# Side-chain replacements in a nanobody directed at a plasmid stabilization system protein

The target was a plasmid stabilization system protein from Alteromonadales: MAKYKLSPDAADDIERLFLFGIDRFGVNQATKYLSGLEIRLDQIAHTPATYPKVSHIRPGYRRSVYGVHTIYFRTIESCNQIEISRVIGREHLEDL

The starting binder was a nanobody (VHH): EVQLLESGGGEVQPGGSLRLSCAASGFTFSNYFMSWYRQAPGKQREWVSTITRNGRASYAESVKGRFTISRDNAKNTLYLQMSSLRAEDTAVYYCARGNSGFLTDEPNAGETVWGQGTLVTVKP

Predicted structure:
């Protein structure tokens, strides 16, 4: 299986979106969303080149839109592993 | 082997307090979201609280202000401090390891794992 790792920032992003989802939509819907996110992260690790580059924002990065979040990731060339760098929703886009 | 062992249940008077513990083994406890659920007789299992790896917590509306979830990653233990207990809190309480497959490379990290439960009875 292709593997990925989460940066510390991405792990924190996912923790925050999950608790936000629980508060707004309830635990069942938040859990479904999180399960779908996990599937998308696996898809990214499997076929990373199918997702658009975002070199204008961060050189070497690509993005994938999942639901209301954008997943930013890169390939770590030393081990050919995918690093998920951020998972950004509307709450993080105010300053961009 | 992944194991979750709840303890601390018992009988208590209304307004009383109990502290539940859940001893975890067979996985890297600090990498997982952990939850408490409960099931009263004749009812569906109901979410009580979730705590993240970093200690952020959320609660069902019915227990907010009365229950506190906490974790001690050094002891691989999840806690639920229950206070101001009411008759409707009577249930079997389950410790649960949530789906954390995206947070760790451990096998089966995407599966929810349940403990056997501990009974809390609040006498009428």
């Amino acid at each position: 299986m292709a593997k990925y790792k989460l940066s510390p920032d991405a792990a924190d992003d996912i923790e925050r979106l999950f608790l936000f989802g629980i508060d707004r939509f309830g635990v069942n819907q938040a859990t479904k969303y999180l399960s779908g996110l996990e599937i998308r992260l696996d898809q990214i690790a499997h076929t990373p080149a199918t997702y658009p580059k975002v070199s204008h924002i961060r050189p070497g990065y690509r993005r994938s839109v999942y639901g209301v979040h954008t997943i930013y990731f890169r390939t770590i060339e030393s081990c050919n592993q995918i690093e998920i760098s951020r998972v950004i929703g509307r709450e993080h886009l105010e300053d961009l | 082997e992944v194991q979750l062992l709840e303890s601390g249940g018992g009988e208590v008077q209304p307004g009383g307090s109990l502290r539940l513990s859940c001893a975890a083994s067979g996985f890297t406890f600090s990498n997982y979201f952990m939850s408490w659920y409960r099931q009263a007789p004749g009812k569906q299992r109901e979410w009580v609280s979730t705590i993240t790896r970093n200690g952020r917590a959320s609660y069902a509306e019915s227990v907010k202000g009365r229950f506190t979830i906490s974790r001690d990653n050094a002891k691989n233990t999840l806690y639920l401090q229950m206070s101001s207990l009411r008759a409707e809190d009577t249930a079997v309480y389950y410790c649960a390891r949530g789906n954390s497959g995206f947070l760790t490379d451990e096998p089966n990290a995407g599966e929810t794992v349940w403990g056997q439960g501990t009974l809390v009875t609040v006498k009428p």

Residues are numbered sequentially along each chain, without an antibody numbering scheme. Nothing was tested at the bench; all structures and effects on binding were predicted computationally.

The site was largely helical and combined acidic residues with exposed hydrophobic ones. In the binder's CDR2, Thr52, Arg53, Asn54 and Arg56 surrounded target Glu15, while Ser58 hydrogen-bonded to target Asp23. Phe33 of CDR1 lay against target Glu15 and Phe18, framework Trp47 against target Ile22 and Val27, and Phe102 of CDR3 against target Ile14, Leu34 and Glu38.

Each variant carried one or more replacements in the binder and was made from, and compared with, the best design so far, termed the baseline.

## T52V

With T52V in CDR2, predicted affinity rose sharply. Valine gave up threonine's hydrogen bond to target Glu15 but still rested on Glu15 and Leu19. Binder Arg53 gained packing and a backbone hydrogen bond with Glu15, while binder Arg56 left Leu19. A methyl in place of the hydroxyl probably suited the leucine and the glutamate's aliphatic stem better. This variant became the baseline.

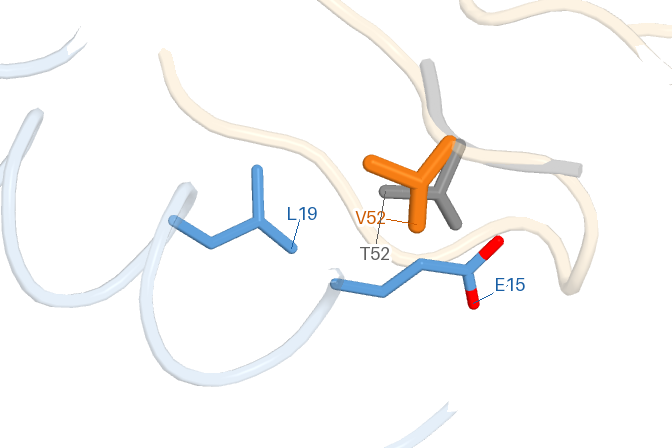
T52V beside target Glu15 and Leu19, with the old side chain in gray, the new one in orange and target residues in blue. Only one of the repeated predictions is pictured each time, with dashes for its possible hydrogen bonds; only those that persist from model to model count as bonds in the text.

## S100Q

The CDR3 replacement S100Q left predicted affinity about the same. Serine had no consistent partner, whereas glutamine reached target Leu34, and binder Leu103 met target Ile14. The added contacts brought no evident benefit, and serine was retained.

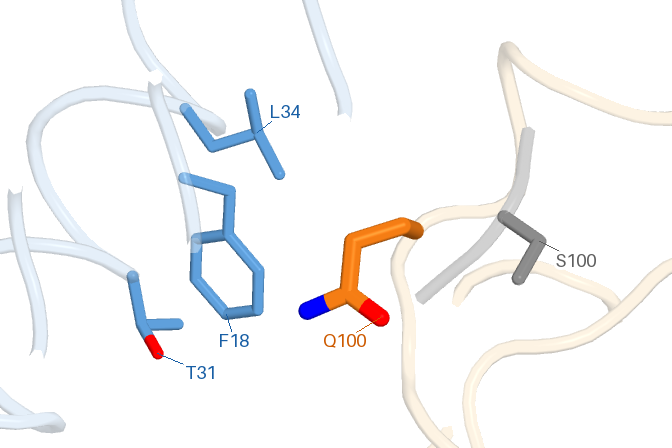
S100Q with target Phe18, Thr31 and Leu34.

## G101Y

G101Y made little difference to the strength of the modelled interaction. Glycine had only grazed target Glu38; tyrosine lay against it and hydrogen-bonded to both Ser35 and Glu38. Binder Arg53, however, lost its backbone hydrogen bond to target Glu15, which may have offset the gain. The baseline stood.

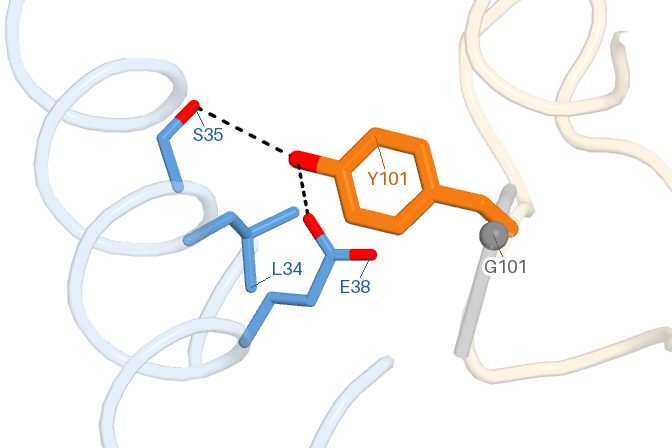
G101Y with target Leu34, Ser35 and Glu38.

## V52W+R56N

Predicted affinity fell steeply with V52W+R56N, and the pair was dropped. In the baseline, Val52 sat against target Glu15 and Leu19, and Arg56 lay near the like-charged target Arg16. The variant could not be placed reliably on the target. Tryptophan may have been too bulky, but its effect was not separated from that of the asparagine.

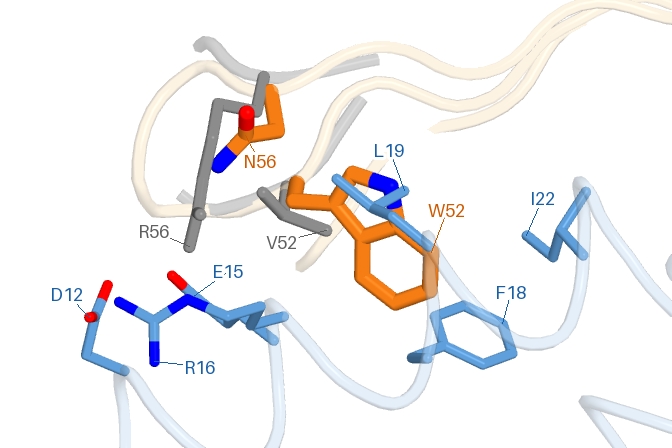
V52W+R56N laid onto the baseline pose, with target residues including Asp12, Glu15, Arg16 and Leu19.

## V52K

V52K made the modelled interaction far weaker and was not kept. No dependable binding orientation emerged, so the lysine's contacts were unknown. Although its charge might seem to complement target Glu15, a long, charged chain probably could not reproduce valine's compact fit against Glu15 and Leu19.

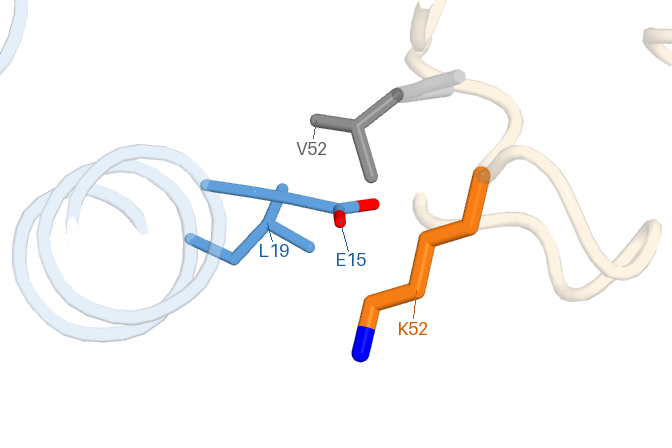
V52K with target Glu15 and Leu19.

## V52N+R53Y

A large fall in predicted affinity followed V52N+R53Y. The pair removed both the valine beside target Leu19 and the arginine that formed a salt bridge with target Glu15, and the geometry of the resulting complex was uncertain. Either loss could have been responsible, and neither replacement was carried forward.

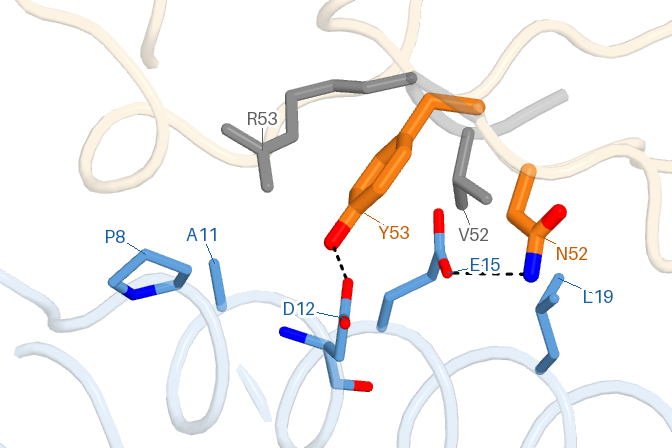
V52N+R53Y with target residues including Asp12, Glu15 and Leu19.

## R53H

Predicted affinity held roughly level with R53H. Histidine preserved the packing and backbone hydrogen bond to target Glu15 and exchanged the salt bridge for another hydrogen bond. Binder Arg56, Asn99 and Phe102 gained contacts with target Leu19, Leu34 and Leu37, respectively. The salt bridge thus appeared dispensable in this setting, although the baseline kept arginine.

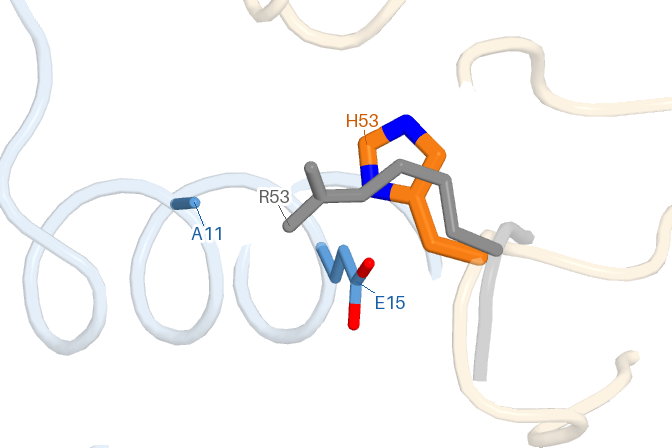
R53H with target Ala11 and Glu15.

## N54S

The modelled interaction grew stronger with N54S. The baseline's asparagine only brushed target Asp12 and Glu15, whereas serine hydrogen-bonded to Glu15 through both backbone and side chain. The shorter residue probably let the loop settle around the carboxylate. Binder Thr50 took over from Ser58 against target Ile22, and binder Asn99 and Phe102 reached target Leu34 and Leu37, respectively. N54S joined T52V in the baseline.

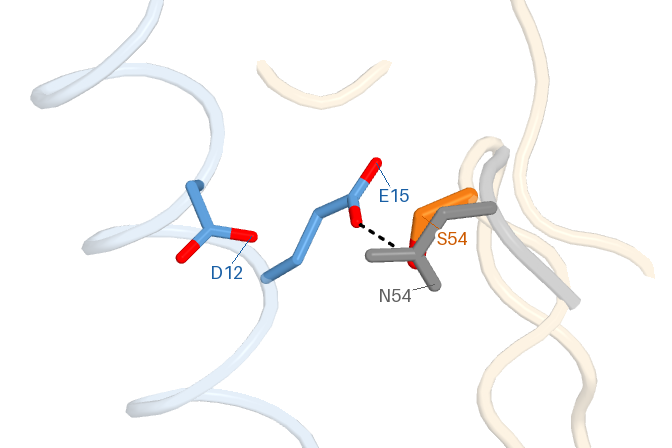
N54S with target Asp12 and Glu15.

## S54D+S100F

S54D+S100F lowered predicted affinity and was set aside. Aspartate lost serine's hydrogen bonds and put a negative charge beside target Glu15. Phe100, unlike the serine before it, contacted target Leu6, Ile14, Leu34, Glu38 and Leu41, but the binder shifted, and its Phe102 traded target Leu34 and Leu37 for Leu6 and Ala11. Charge repulsion, displacement of Phe102 or both may have outweighed the new packing.

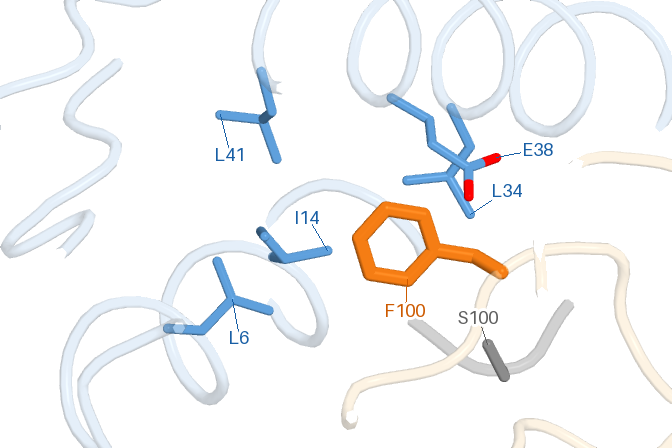
S100F with target Leu6, Ile14, Leu34, Glu38 and Leu41.

## V52K

Applied to the baseline containing Ser54, V52K reduced predicted affinity severely. Valine's fit against target Glu15 and Leu19 gave way to a complex with no well-defined arrangement. The hydrogen bonds available from binder Ser54 apparently could not compensate, and valine stayed.

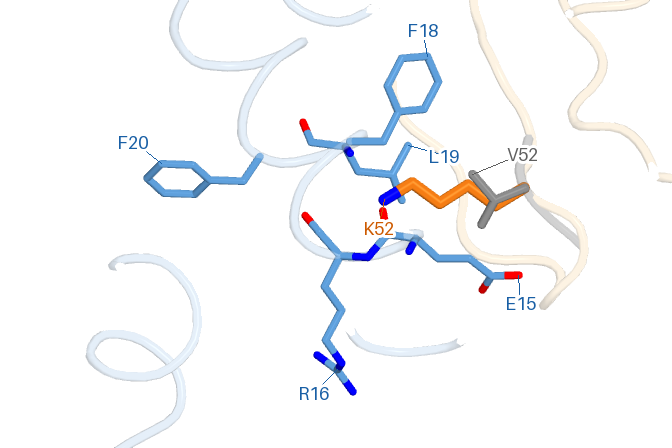
V52K laid onto the baseline pose, with target residues including Glu15, Arg16 and Leu19.

## G101Y

On the same baseline, G101Y weakened the modelled interaction and was rejected. Where glycine had skimmed target Leu6 and Ile14, tyrosine pressed against these, Leu34 and Glu38, and made a backbone hydrogen bond with target Tyr4. However, binder Phe102 lost target Leu37 and Leu41, and binder Arg53 lost its packing against target Glu15. The ring may have competed with Phe102 for the same surface. Given its earlier neutral result, its effect seemed to depend on the rest of the binder.

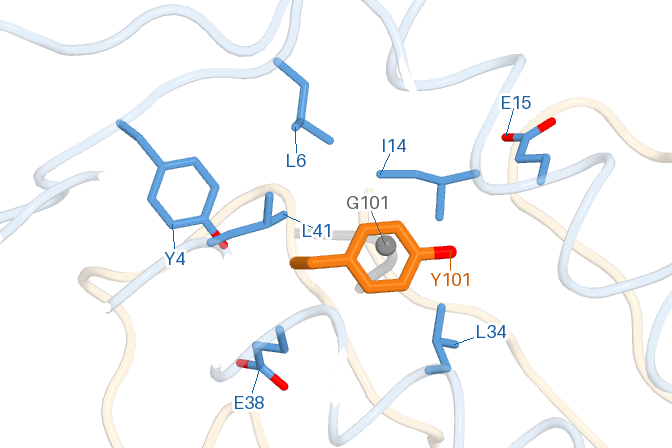
G101Y with the old binder laid onto the new pose, showing target residues including Tyr4, Leu6, Ile14, Leu34 and Glu38.

## P107S

P107S had no appreciable effect on predicted affinity. Neither proline nor serine at this CDR3 position made lasting contact with the target, and proline's backbone constraint appeared to matter little. The baseline was unchanged.

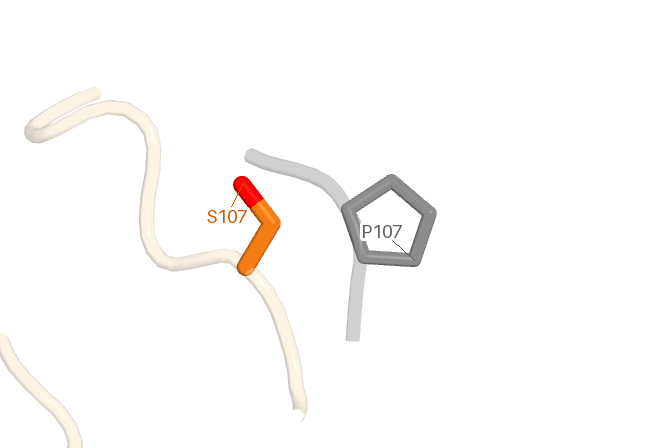
P107S, with no target residue near enough to be drawn.

## G101K+L103F

Predicted affinity rose with G101K+L103F. Lysine leaned on target Glu38, without forming a salt bridge, in place of glycine's faint contacts with Leu6 and Ile14. Phenylalanine kept leucine's contact with target Leu6 and extended it to Ala11. Binder Arg56 lost a salt bridge to target Glu15, a cost that the broader CDR3 packing presumably outweighed. This comparison alone could not apportion the gain, and both replacements entered the baseline.

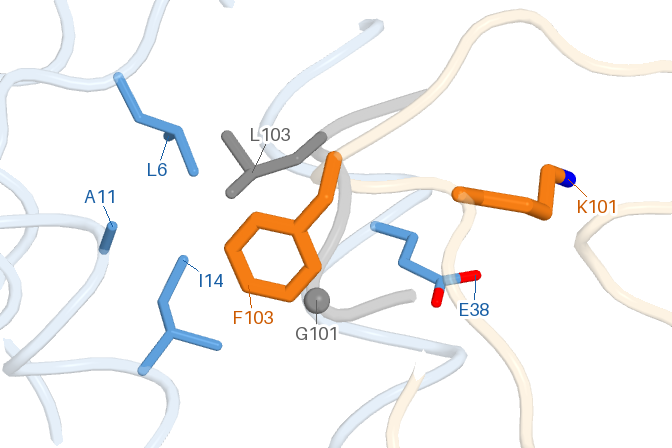
G101K+L103F with target Leu6, Ala11, Ile14 and Glu38.

## F103L

When F103L restored leucine with Lys101 still present, the modelled interaction became weaker. Leucine scarcely reached target Leu6 and Ala11, and binder Phe102 lost target Leu37 and Leu41 while gaining Tyr4. Phe103 therefore contributed in its own right, perhaps by covering that patch and steadying its neighbour, and it was retained.

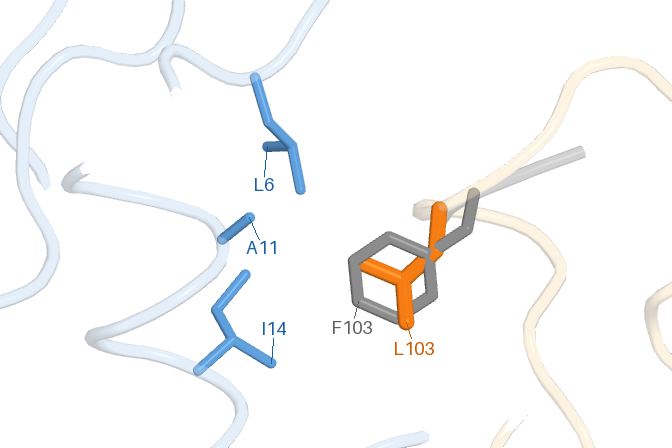
F103L with target Leu6, Ala11 and Ile14.

## N99P

With N99P, predicted affinity was essentially unchanged. Asparagine had made only marginal contact with target Ser35 and Glu38, and proline had no stable partner. There was apparently little to lose here, and the replacement was not adopted.

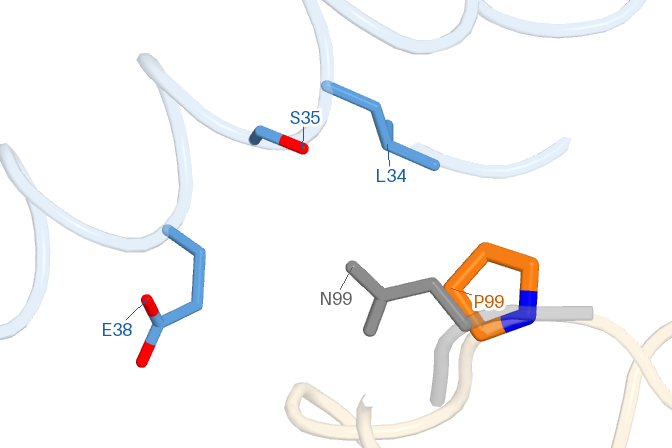
N99P with target Leu34, Ser35 and Glu38.

## F33Y

F33Y in CDR1 caused predicted affinity to fall. Phenylalanine had rested on target Glu15 and Phe18, whereas tyrosine kept only Phe18. The added hydroxyl may have been hard to accommodate without a hydrogen-bonding partner on the target. Phenylalanine remained in the baseline.

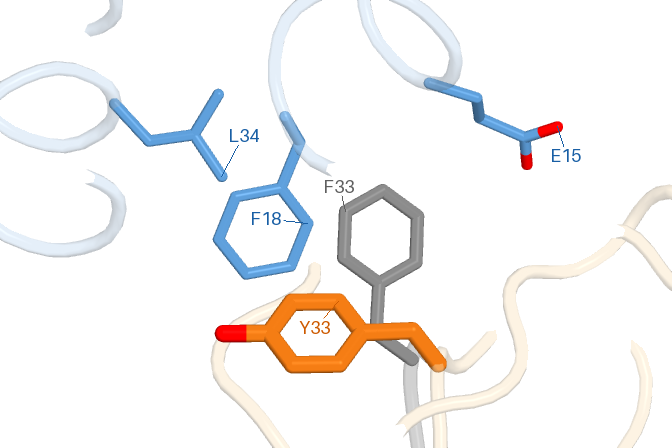
F33Y with target Glu15, Phe18 and Leu34.

## V52K

In the presence of binder Lys101 and Phe103, V52K left the modelled interaction much weaker and was discarded. Once more, no trustworthy placement was obtained. The added CDR3 packing seemed unable to make up for lysine where valine had met target Glu15 and Leu19.

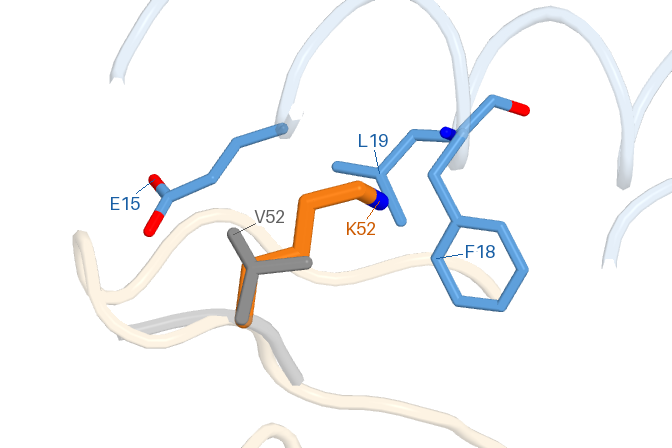
V52K laid onto the baseline pose, with target Glu15, Phe18 and Leu19.

## S58A

S58A produced no clear change in predicted affinity. Serine's hydrogen bond to target Asp23 gave way to a nonpolar contact with Ile22. Binder Arg56 regained its salt bridge to target Glu15, Lys101 made a backbone hydrogen bond with target Glu38, and Phe103 reached target Ile14. These changes may have balanced out, and serine was kept.

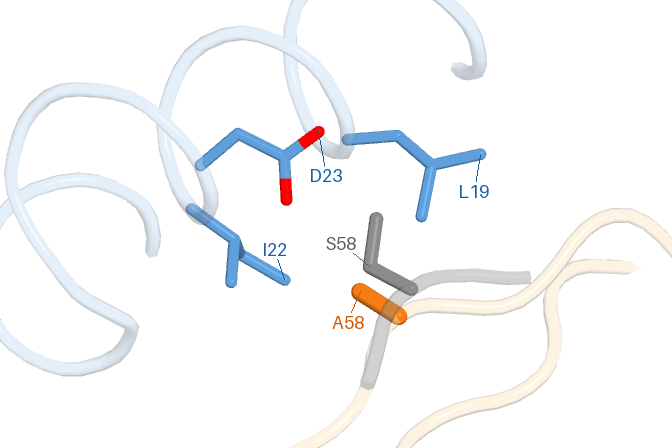
S58A with target Leu19, Ile22 and Asp23.

## R53H+K101Y

The combination R53H+K101Y brought a steep fall in predicted affinity and was not retained. Histidine kept the backbone hydrogen bond to target Glu15 but lacked the salt bridge, while tyrosine packed and hydrogen-bonded with Glu15 instead of contacting Glu38. Despite some new contacts elsewhere, binder Phe33 lost target Glu15, and binder Phe102 lost target Ile14 and Leu34. Tyrosine may have disturbed both rings, but R53H had been tested alone only on an earlier baseline, so the fall could not be assigned to either replacement.

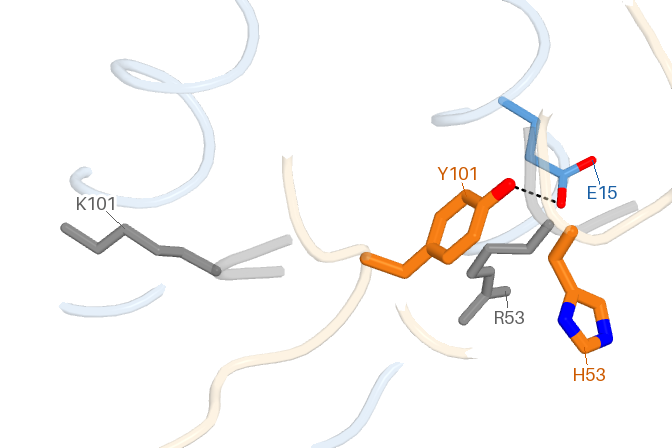
R53H+K101Y beside target Glu15, with the old binder laid onto the new pose.

## The final design and the preferences of the site

The best design overall carried T52V+N54S+G101K+L103F: EVQLLESGGGEVQPGGSLRLSCAASGFTFSNYFMSWYRQAPGKQREWVSTIVRSGRASYAESVKGRFTISRDNAKNTLYLQMSSLRAEDTAVYYCARGNSKFFTDEPNAGETVWGQGTLVTVKP

Its predicted affinity was far above that of the starting nanobody, and its interface was modelled with confidence.

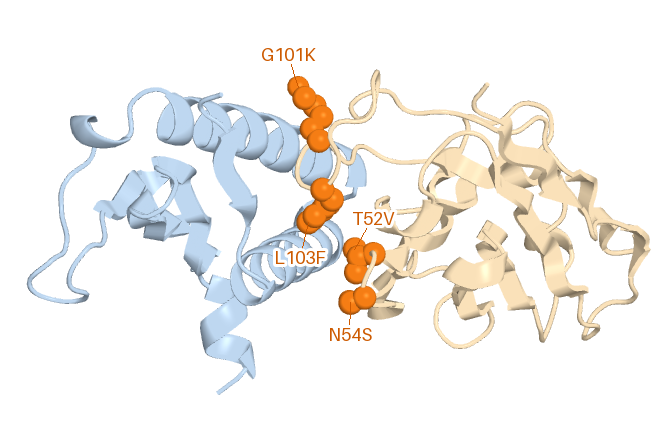
The final complex, with the target in pale blue, the binder in pale orange and the side chains of T52V, N54S, G101K and L103F as orange spheres.

Around target Glu15 and Leu19, the predictions favored a compact, nonpolar valine at binder position 52 and a small hydrogen-bonding serine at 54. Position 53 accepted arginine or, in the one setting where it was tried alone, histidine. Position 58 tolerated serine or alanine.

Across the hydrophobic surface, they favored phenylalanine at binder position 33, against target Glu15 and Phe18, and at 103, against target Leu6 and Ala11. Binder Lys101 accompanied the latter, although its own contribution was unresolved. Binder Phe102 spanned target Ile14, Leu34, Leu37, Glu38 and Leu41; it was never replaced, but several variants with lower predicted affinity lost part of this packing. Also untested were binder Trp47 and Thr50, both against target Ile22, and the salt bridge from binder Asp105 to target Lys3.

The predictions consistently disfavored lysine at binder position 52, and also went against tyrosine at 33. Tryptophan or asparagine at 52 and aspartate at 54 fared poorly, though only paired replacements tested them. No variant with an aromatic residue at 100 or 101 improved on its baseline, and the replacements at 99 and 107 were neutral. Overall, the predictions favored a close fit around target Glu15 and undisturbed phenylalanine packing over the simple addition of contacts.